# Side-chain choices in a minibinder for a Bacillota acetyltransferase

The target is an acetyltransferase from Bacillota, or possibly one domain of it.

Target sequence: MKIRNACKEDAQQLIAIYASYVEKTAITFEYQVPSLEEFEERIEKTKQKFPYLVAEEEGILQGYAYASVYYNHAAYDWTVELSIYIKEEARGKHIGSQLYASLERNLQEAGFVNLLVCIALPNNASLTFHKKHGYEQVAHFKKVGYKFDKWYDIVWMQKRLLD

Starting minibinder, 73 residues: QELDLSNLEDILARFKELRRKLLRDGSLSQEERVQFMRLSRSLAFRALQNAEAFTEREKEEVREAVRYIRENV

Predicted starting complex, target first:
Amino acid sequence: MKIRNACKEDAQQLIAIYASYVEKTAITFEYQVPSLEEFEERIEKTKQKFPYLVAEEEGILQGYAYASVYYNHAAYDWTVELSIYIKEEARGKHIGSQLYASLERNLQEAGFVNLLVCIALPNNASLTFHKKHGYEQVAHFKKVGYKFDKWYDIVWMQKRLLD
Amino acid sequence: QELDLSNLEDILARFKELRRKLLRDGSLSQEERVQFMRLSRSLAFRALQNAEAFTEREKEEVREAVRYIRENV
């Protein structure tokens, strides 16, 4: 298995991974699967500022992870939000750990300090995964996301790369 | 003045201008430091994504700039 930078040609397979999260879960608060063109544009725009990585096994993408802006104020320039999505049949195979190891290394080398993740509840798998990787819960917002005719809590988890 | 990070030639030119000023003067204004940091990180990631778009000297300059940013946090 190989961790590499995404390219826009990856968008077709990445949409297939992401679509299951959009249509079946509250893990993302997006309501509609983006078009191929929109997904390609998201990859290209993110890559201008942040790493966007895919896990590939013999041409088949197993998952992806990327960083994005937290807030667009200069004081937050050392802080990013992370996102990760793993293909359902690829879960439990350490793919998320390999993606995050590469993502965090790239971010640390670029001088970022604070890594934030936003997790909609319930999601014990994501909470366990992030705790295992050194993230700690720092906030809990009640009933802030609405999807599937239900309100969802979110938590924020944080990891600092400087100690 | 907000930078357009979509044009590689423009961000590289601005990076080099600010780098020259930093080396000559030993410092940048607060606004210039924010721009230099954002440009340096953008270029560092682009070099990882598409190394052939950069000369070896440019890659070295970008790595040095990012190291400077890390050491002055």

All structures and outcomes here are computed rather than measured, with each substitution's effect inferred from a predicted interface.

Step 1. What does F45H do in the binder's second helix? The starting design has no reliable placement on the target, so Phe45 has no contacts to report. Result: the substitution is predicted to be harmful, and the start remains the incumbent. The variant cannot be placed either. Histidine is smaller and more polar than phenylalanine, which may mean this position prefers a nonpolar side chain.

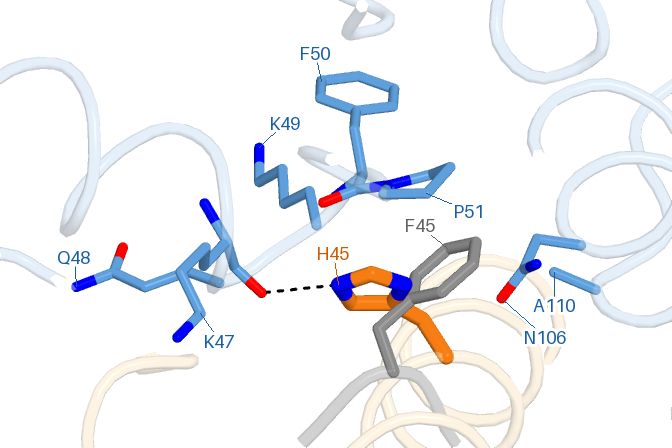
F45H, with the old side chain in gray, the new one in orange, and target residues including Lys49, Phe50 and Pro51 in blue. These views use one predicted model apiece and draw its polar contacts as dashes; only those that persist from model to model count as bonds in the text.

Step 2. Does V34I, earlier in the same helix, make a difference? The partners of binder Val34 are likewise unknown. Result: predicted affinity stays about level, and valine is kept. Isoleucine adds one carbon to a similarly branched side chain, and the binder's position on the target remains uncertain.

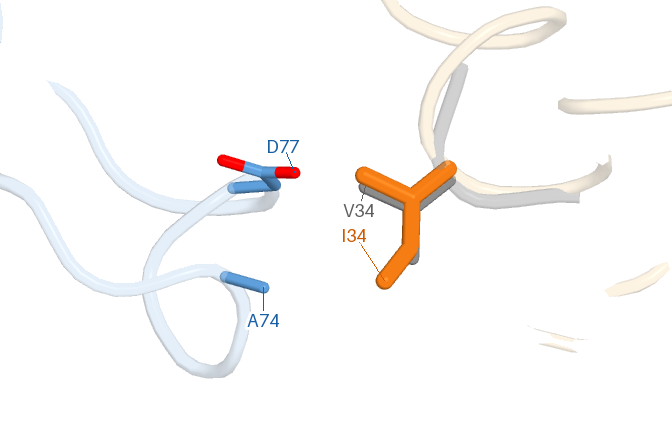
V34I beside target Ala74 and Asp77.

Step 3. How does F45Y fare? This adds a hydroxyl to the ring of binder Phe45, which still has no assignable contacts. Result: the variant scores below the incumbent. There is no dependable structure to explain why, though tyrosine, like histidine, puts a polar group where there was only hydrocarbon.

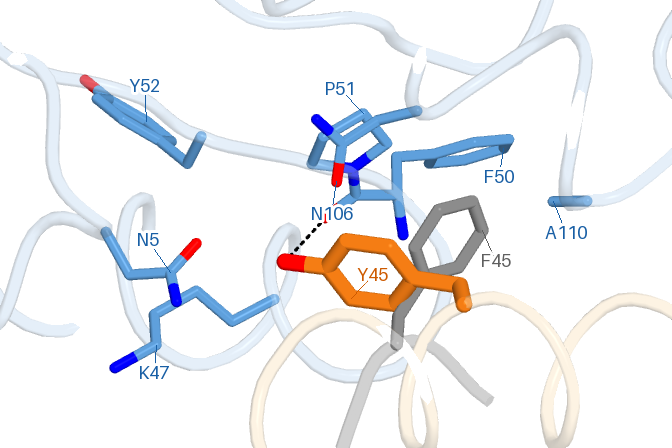
F45Y among target residues including Phe50, Pro51, Tyr52 and Asn106.

Step 4. What comes of L48T? Binder Leu48 lies near the end of the second helix, with no established partners. Result: predicted affinity falls, so leucine stays. The complex is again too uncertain to interpret. Threonine offers less nonpolar surface and is generally less at home in a helix, and either could contribute.

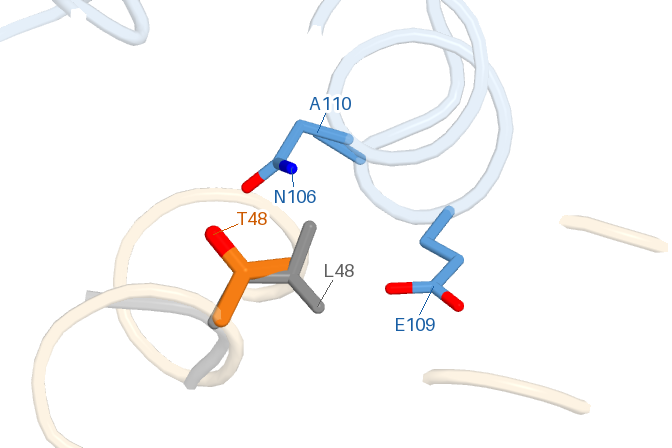
L48T near target Asn106, Glu109 and Ala110, with the old binder laid onto the new pose.

Step 5. What happens with L5F? Binder Leu5 sits in a loop near the start of the chain, and its contacts are also undefined. Result: predicted affinity rises sharply, and this variant becomes the incumbent. The binder now has a credible position on the target, with Phe5 resting against target Lys49. A flat ring can lie along the hydrocarbon stretch of a lysine, which may help anchor the loop.

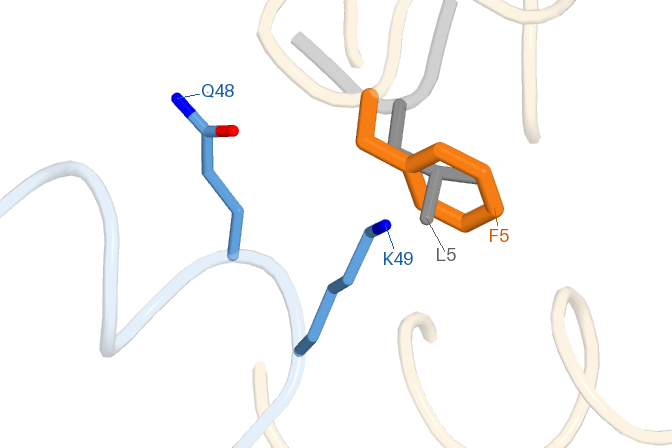
L5F beside target Gln48 and Lys49.

Step 6. How does the binder's third helix respond to I69Y? In the incumbent, Ile69 only grazes target Ala110. Result: tyrosine is predicted to be harmful and is not kept. Tyr69 finds no consistent partner, and contacts disappear between binder Gln49 and target Asn5 and between binder Val73 and target Val113. The larger side chain may shift how the binder sits.

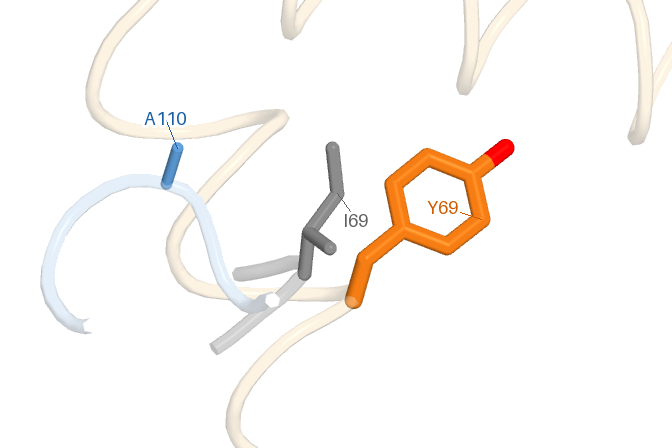
I69Y beside target Ala110.

Step 7. What is the effect of L48Y? Binder Leu48 makes only glancing contact with target Asn5 and Asn106. Result: the variant scores far below the incumbent. Tyr48 brushes the same residues just as lightly, so the contacts do not explain the drop.

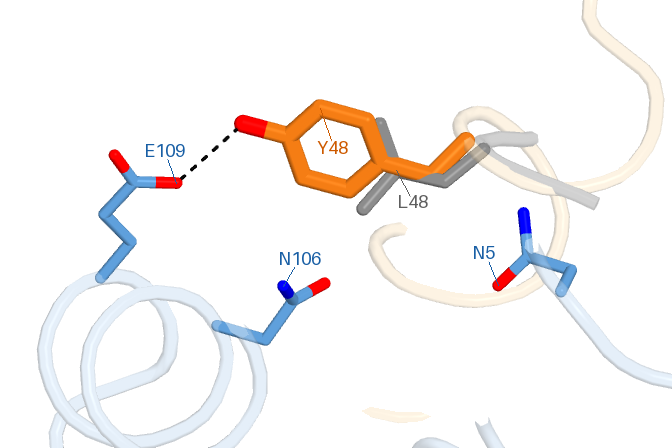
L48Y near target Asn5, Asn106 and Glu109.

Step 8. What does V34I do with Phe5 in place? Binder Val34 now sits against Ala74 in a target loop. Result: the substitution is predicted to be harmless but brings no clear gain, so valine stays. Ile34 keeps the Ala74 contact, while binder Val73 loses its contact with target Val113. The site seems to tolerate an extra carbon on a valine-like shape.

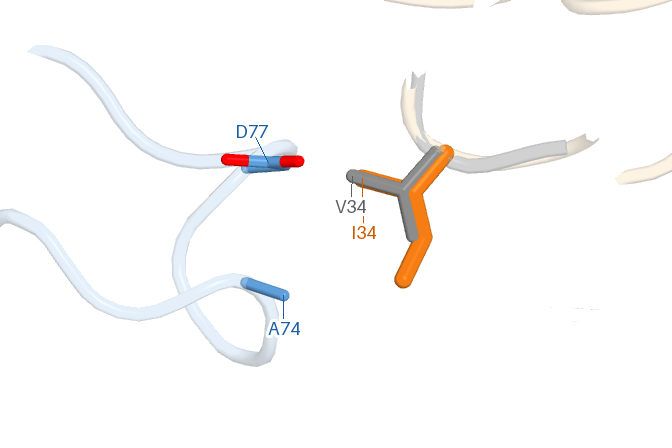
V34I in the Phe5 design, beside target Ala74 and Asp77.

Step 9. How does Q49F play out at the end of the second helix? Binder Gln49 lies against target Asn5 and Lys47 and forms a hydrogen bond to the Lys47 backbone. Result: predicted affinity falls steeply, and glutamine is retained. The variant can no longer be placed reliably. A phenylalanine side chain cannot make that hydrogen bond, which is a plausible cause.

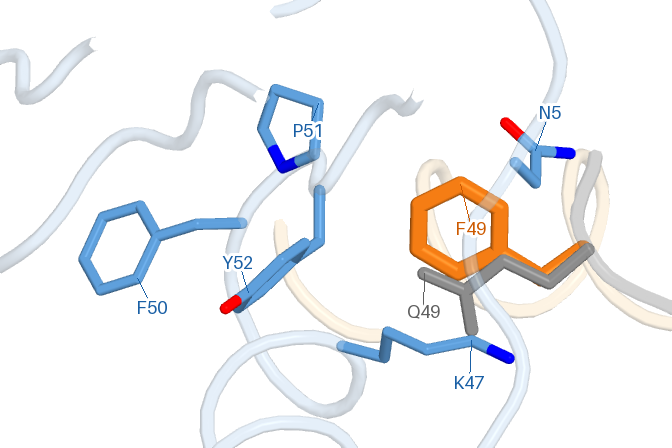
Q49F among target Asn5, Lys47, Phe50, Pro51 and Tyr52.

Step 10. What follows from V34F? This puts a ring where binder Val34 meets target Ala74. Result: the variant scores below the incumbent and is set aside. Phe34 still touches Ala74, and binder Arg41 even gains a contact with target Ala110. The ring may fit this loop less comfortably than a compact side chain, although the contacts show no obvious penalty.

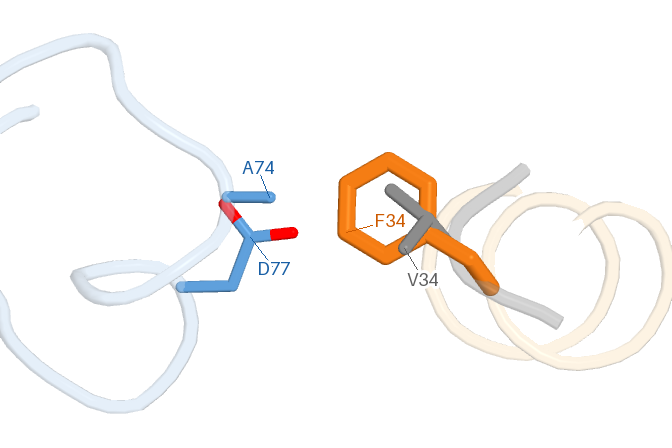
V34F beside target Ala74 and Asp77.

Step 11. What about Q49Y? A ring with a polar tip replaces binder Gln49, which touches target Asn5 and hydrogen bonds to the backbone of target Lys47. Result: the substitution is predicted to be very harmful. Tyr49 remains against both residues, but the hydrogen bond is gone. Taken with Q49F, this suggests that glutamine's amide supplies something that aromatic packing cannot replace.

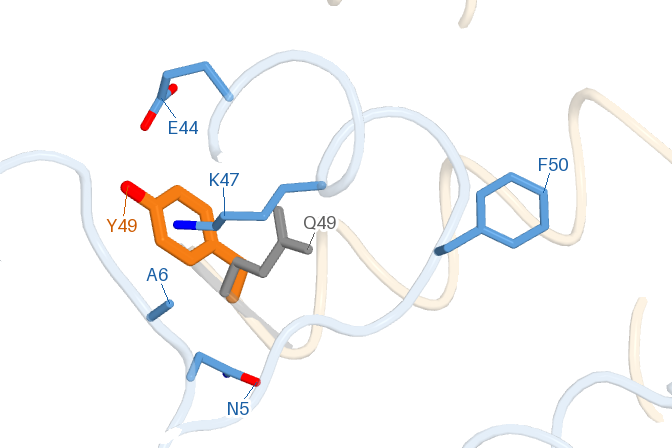
Q49Y among target residues including Asn5, Lys47 and Phe50.

Step 12. How does F45K affect the interface? Binder Phe45 now nestles among target Lys49, Phe50, Pro51, Asn106, Ala110 and Phe112. Result: the variant scores far below the incumbent. It also loses any dependable placement on the target. Much of this patch is nonpolar and none of these residues is acidic, so burying a positive charge here is probably costly.

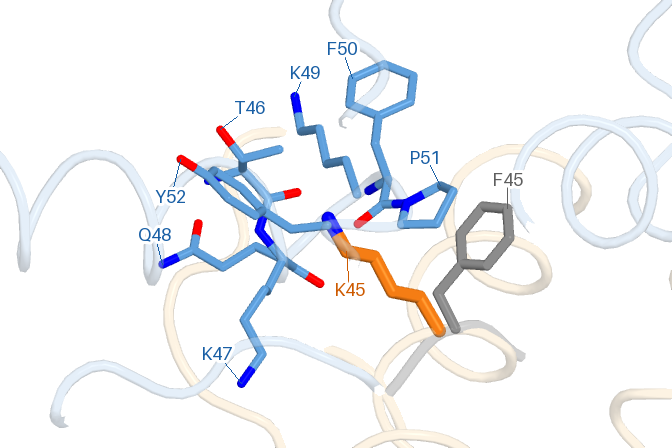
F45K near target residues including Lys49, Phe50 and Pro51, with the variant laid onto the earlier design's pose.

Step 13. What does V66R do in the third helix? Binder Val66 rests on target Ala110. Result: predicted affinity falls by a wide margin, and valine stays. The variant has no trustworthy bound arrangement. Alanine's methyl group is a natural partner for a small nonpolar side chain, and arginine is likely too long or too polar for the spot.

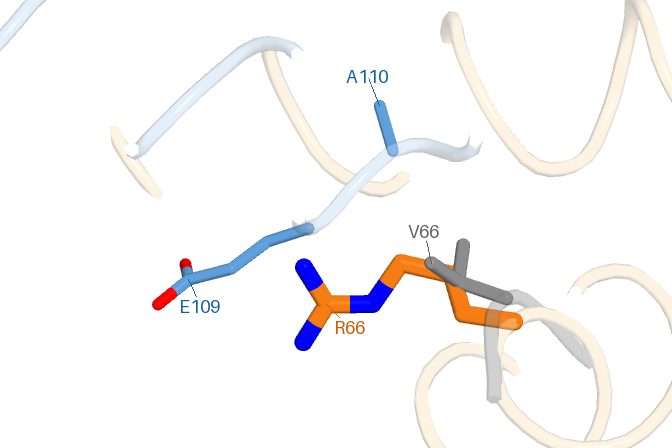
V66R beside target Glu109 and Ala110.

Step 14. How does M37R fare in the second helix? Binder Met37 lies against Asp77 and Trp78 in a target loop. Result: arginine is predicted to be helpful and joins Phe5 in the incumbent. Arg37 keeps both contacts and adds a salt bridge to Asp77. Elsewhere, binder Arg41 picks up target Ala110, while binder Val73 lets go of target Val113. The gain probably comes from pairing opposite charges while keeping a long side chain against the tryptophan.

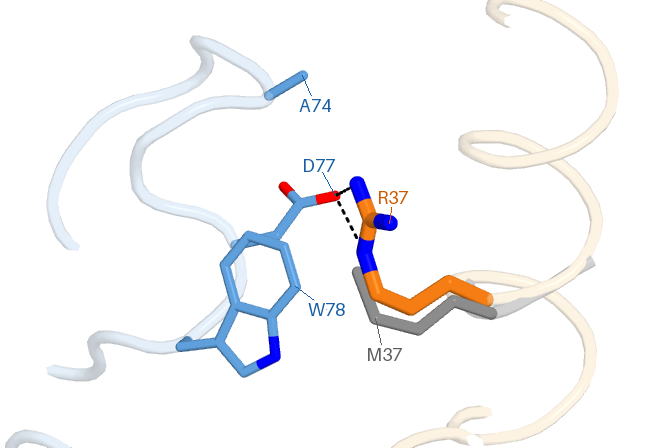
M37R near target Ala74, Asp77 and Trp78.

Step 15. What happens next door with R38L? Binder Arg38 also touches target Asp77 and forms its own salt bridge with it. Result: the variant scores far below the incumbent. Leu38 has no charge to offer and scarcely reaches Asp77. The lost salt bridge is the likely reason, and Arg37 apparently cannot make up for it.

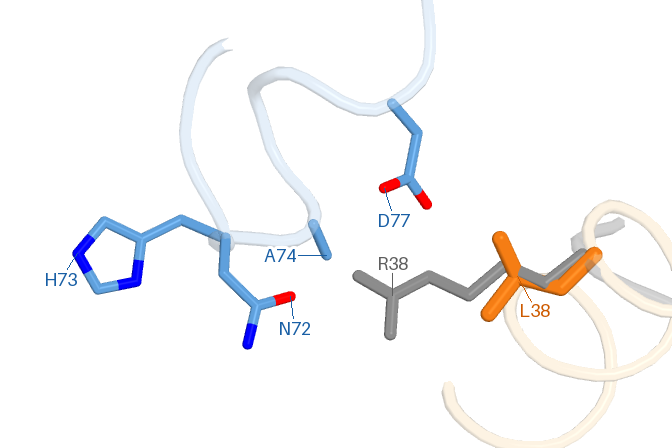
R38L near target Asn72, His73, Ala74 and Asp77.

Step 16. Does V34L change matters? Binder Val34 still rests against target Ala74. Result: leucine is predicted to be very harmful and is not carried forward. Leu34 touches Ala74 too, so the contacts offer no explanation. Leucine and the tolerated isoleucine are the same size, which points to shape: valine and isoleucine branch at the first side-chain carbon, whereas leucine and phenylalanine widen farther out.

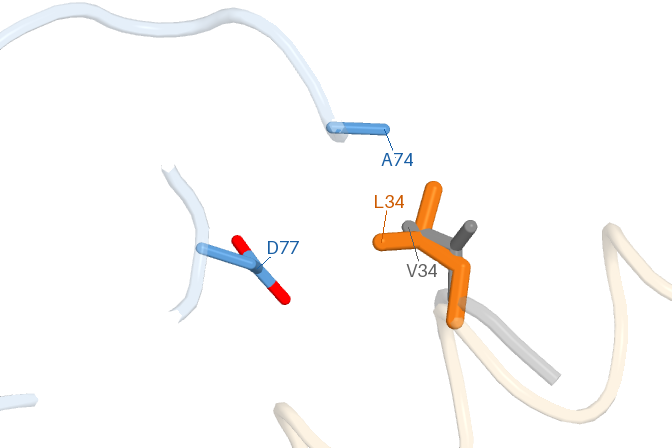
V34L beside target Ala74 and Asp77.

Step 17. What is the effect of F5Q? Binder Phe5 leans on target Lys49 from its loop. Result: predicted affinity falls sharply, so phenylalanine stays. Gln5 touches both Gln48 and Lys49 of the target, a reminder that more neighbors need not mean a better fit. With leucine also far behind at this position, the broad aromatic face is probably what counts.

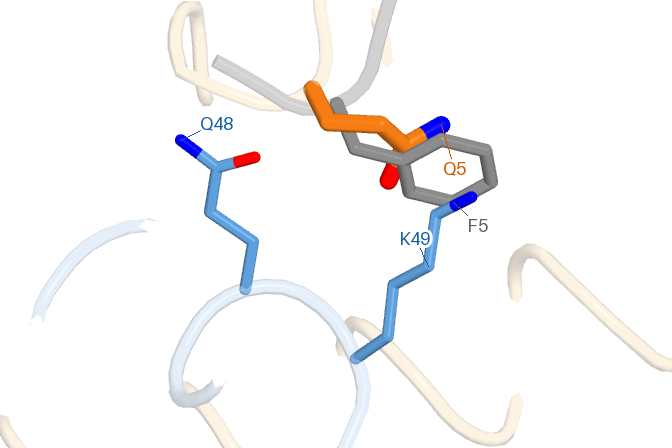
F5Q beside target Gln48 and Lys49.

Step 18. What comes of F45I? Binder Phe45 contacts target Lys49, Phe50, Pro51, Asn106, Ala110 and Phe112. Result: the variant scores above the incumbent and replaces it. Ile45 keeps target Lys49, Phe50, Pro51 and Ala110 but gives up Asn106 and Phe112. Around it, binder Ala44 settles against target Ala110, and binder Leu48 against target Asn106, although the Leu48 backbone loses a hydrogen bond to target Asn5. Binder Arg41 gains target Trp78 while losing its packing and backbone hydrogen bond with Ala110. A smaller side chain that is still nonpolar may let the helix seat more snugly.

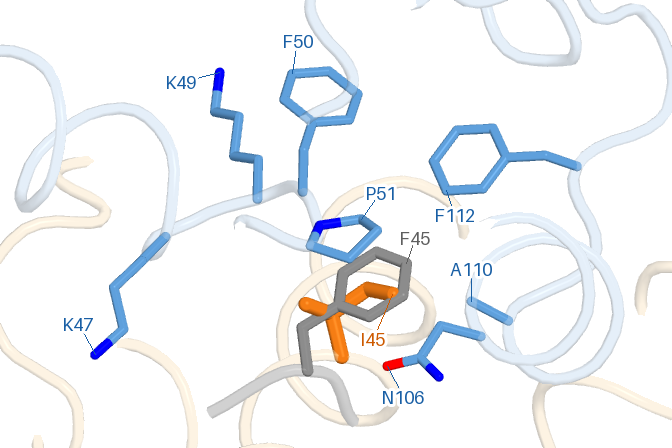
F45I among target residues including Lys49, Phe50, Pro51, Ala110 and Phe112.

The best design of the series carries L5F, M37R and F45I. It scores far above the start, and its interface is predicted with confidence.

Final sequence: QELDFSNLEDILARFKELRRKLLRDGSLSQEERVQFRRLSRSLAIRALQNAEAFTEREKEEVREAVRYIRENV

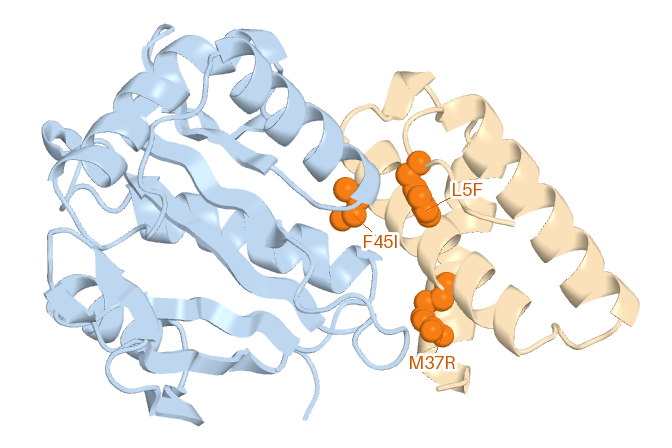
The whole final complex, with the target in pale blue, the binder in pale orange, and the side chains that differ from the start as orange spheres.

Against this target, the predictions favor a binder whose second helix carries most of the interface. At binder position 45 they favor a nonpolar side chain for the patch around target Phe50, Pro51 and Ala110, with isoleucine ahead of phenylalanine. They favor arginines at 37 and 38 to pair with target Asp77, and glutamine at 49, which in the final model hydrogen bonds to the backbone of target Lys47 and Phe50. Binder Arg41 and Ser42 also hydrogen bond to the target's backbone, though neither is varied here. Around this core, the preferred binder residues are an aromatic Phe5 against target Lys49, valine or isoleucine at 34 against target Ala74, and a small, nonpolar Val66 against target Ala110.

The predictions argue against polar or charged groups at binder position 45, aromatic rings at 49, arginine at 66, and giving up the charge at 38 or the ring at 5. They also disfavor leucine or phenylalanine at 34. Even lightly engaged positions have preferences: leucine scores above threonine and tyrosine at 48, and isoleucine above tyrosine at 69.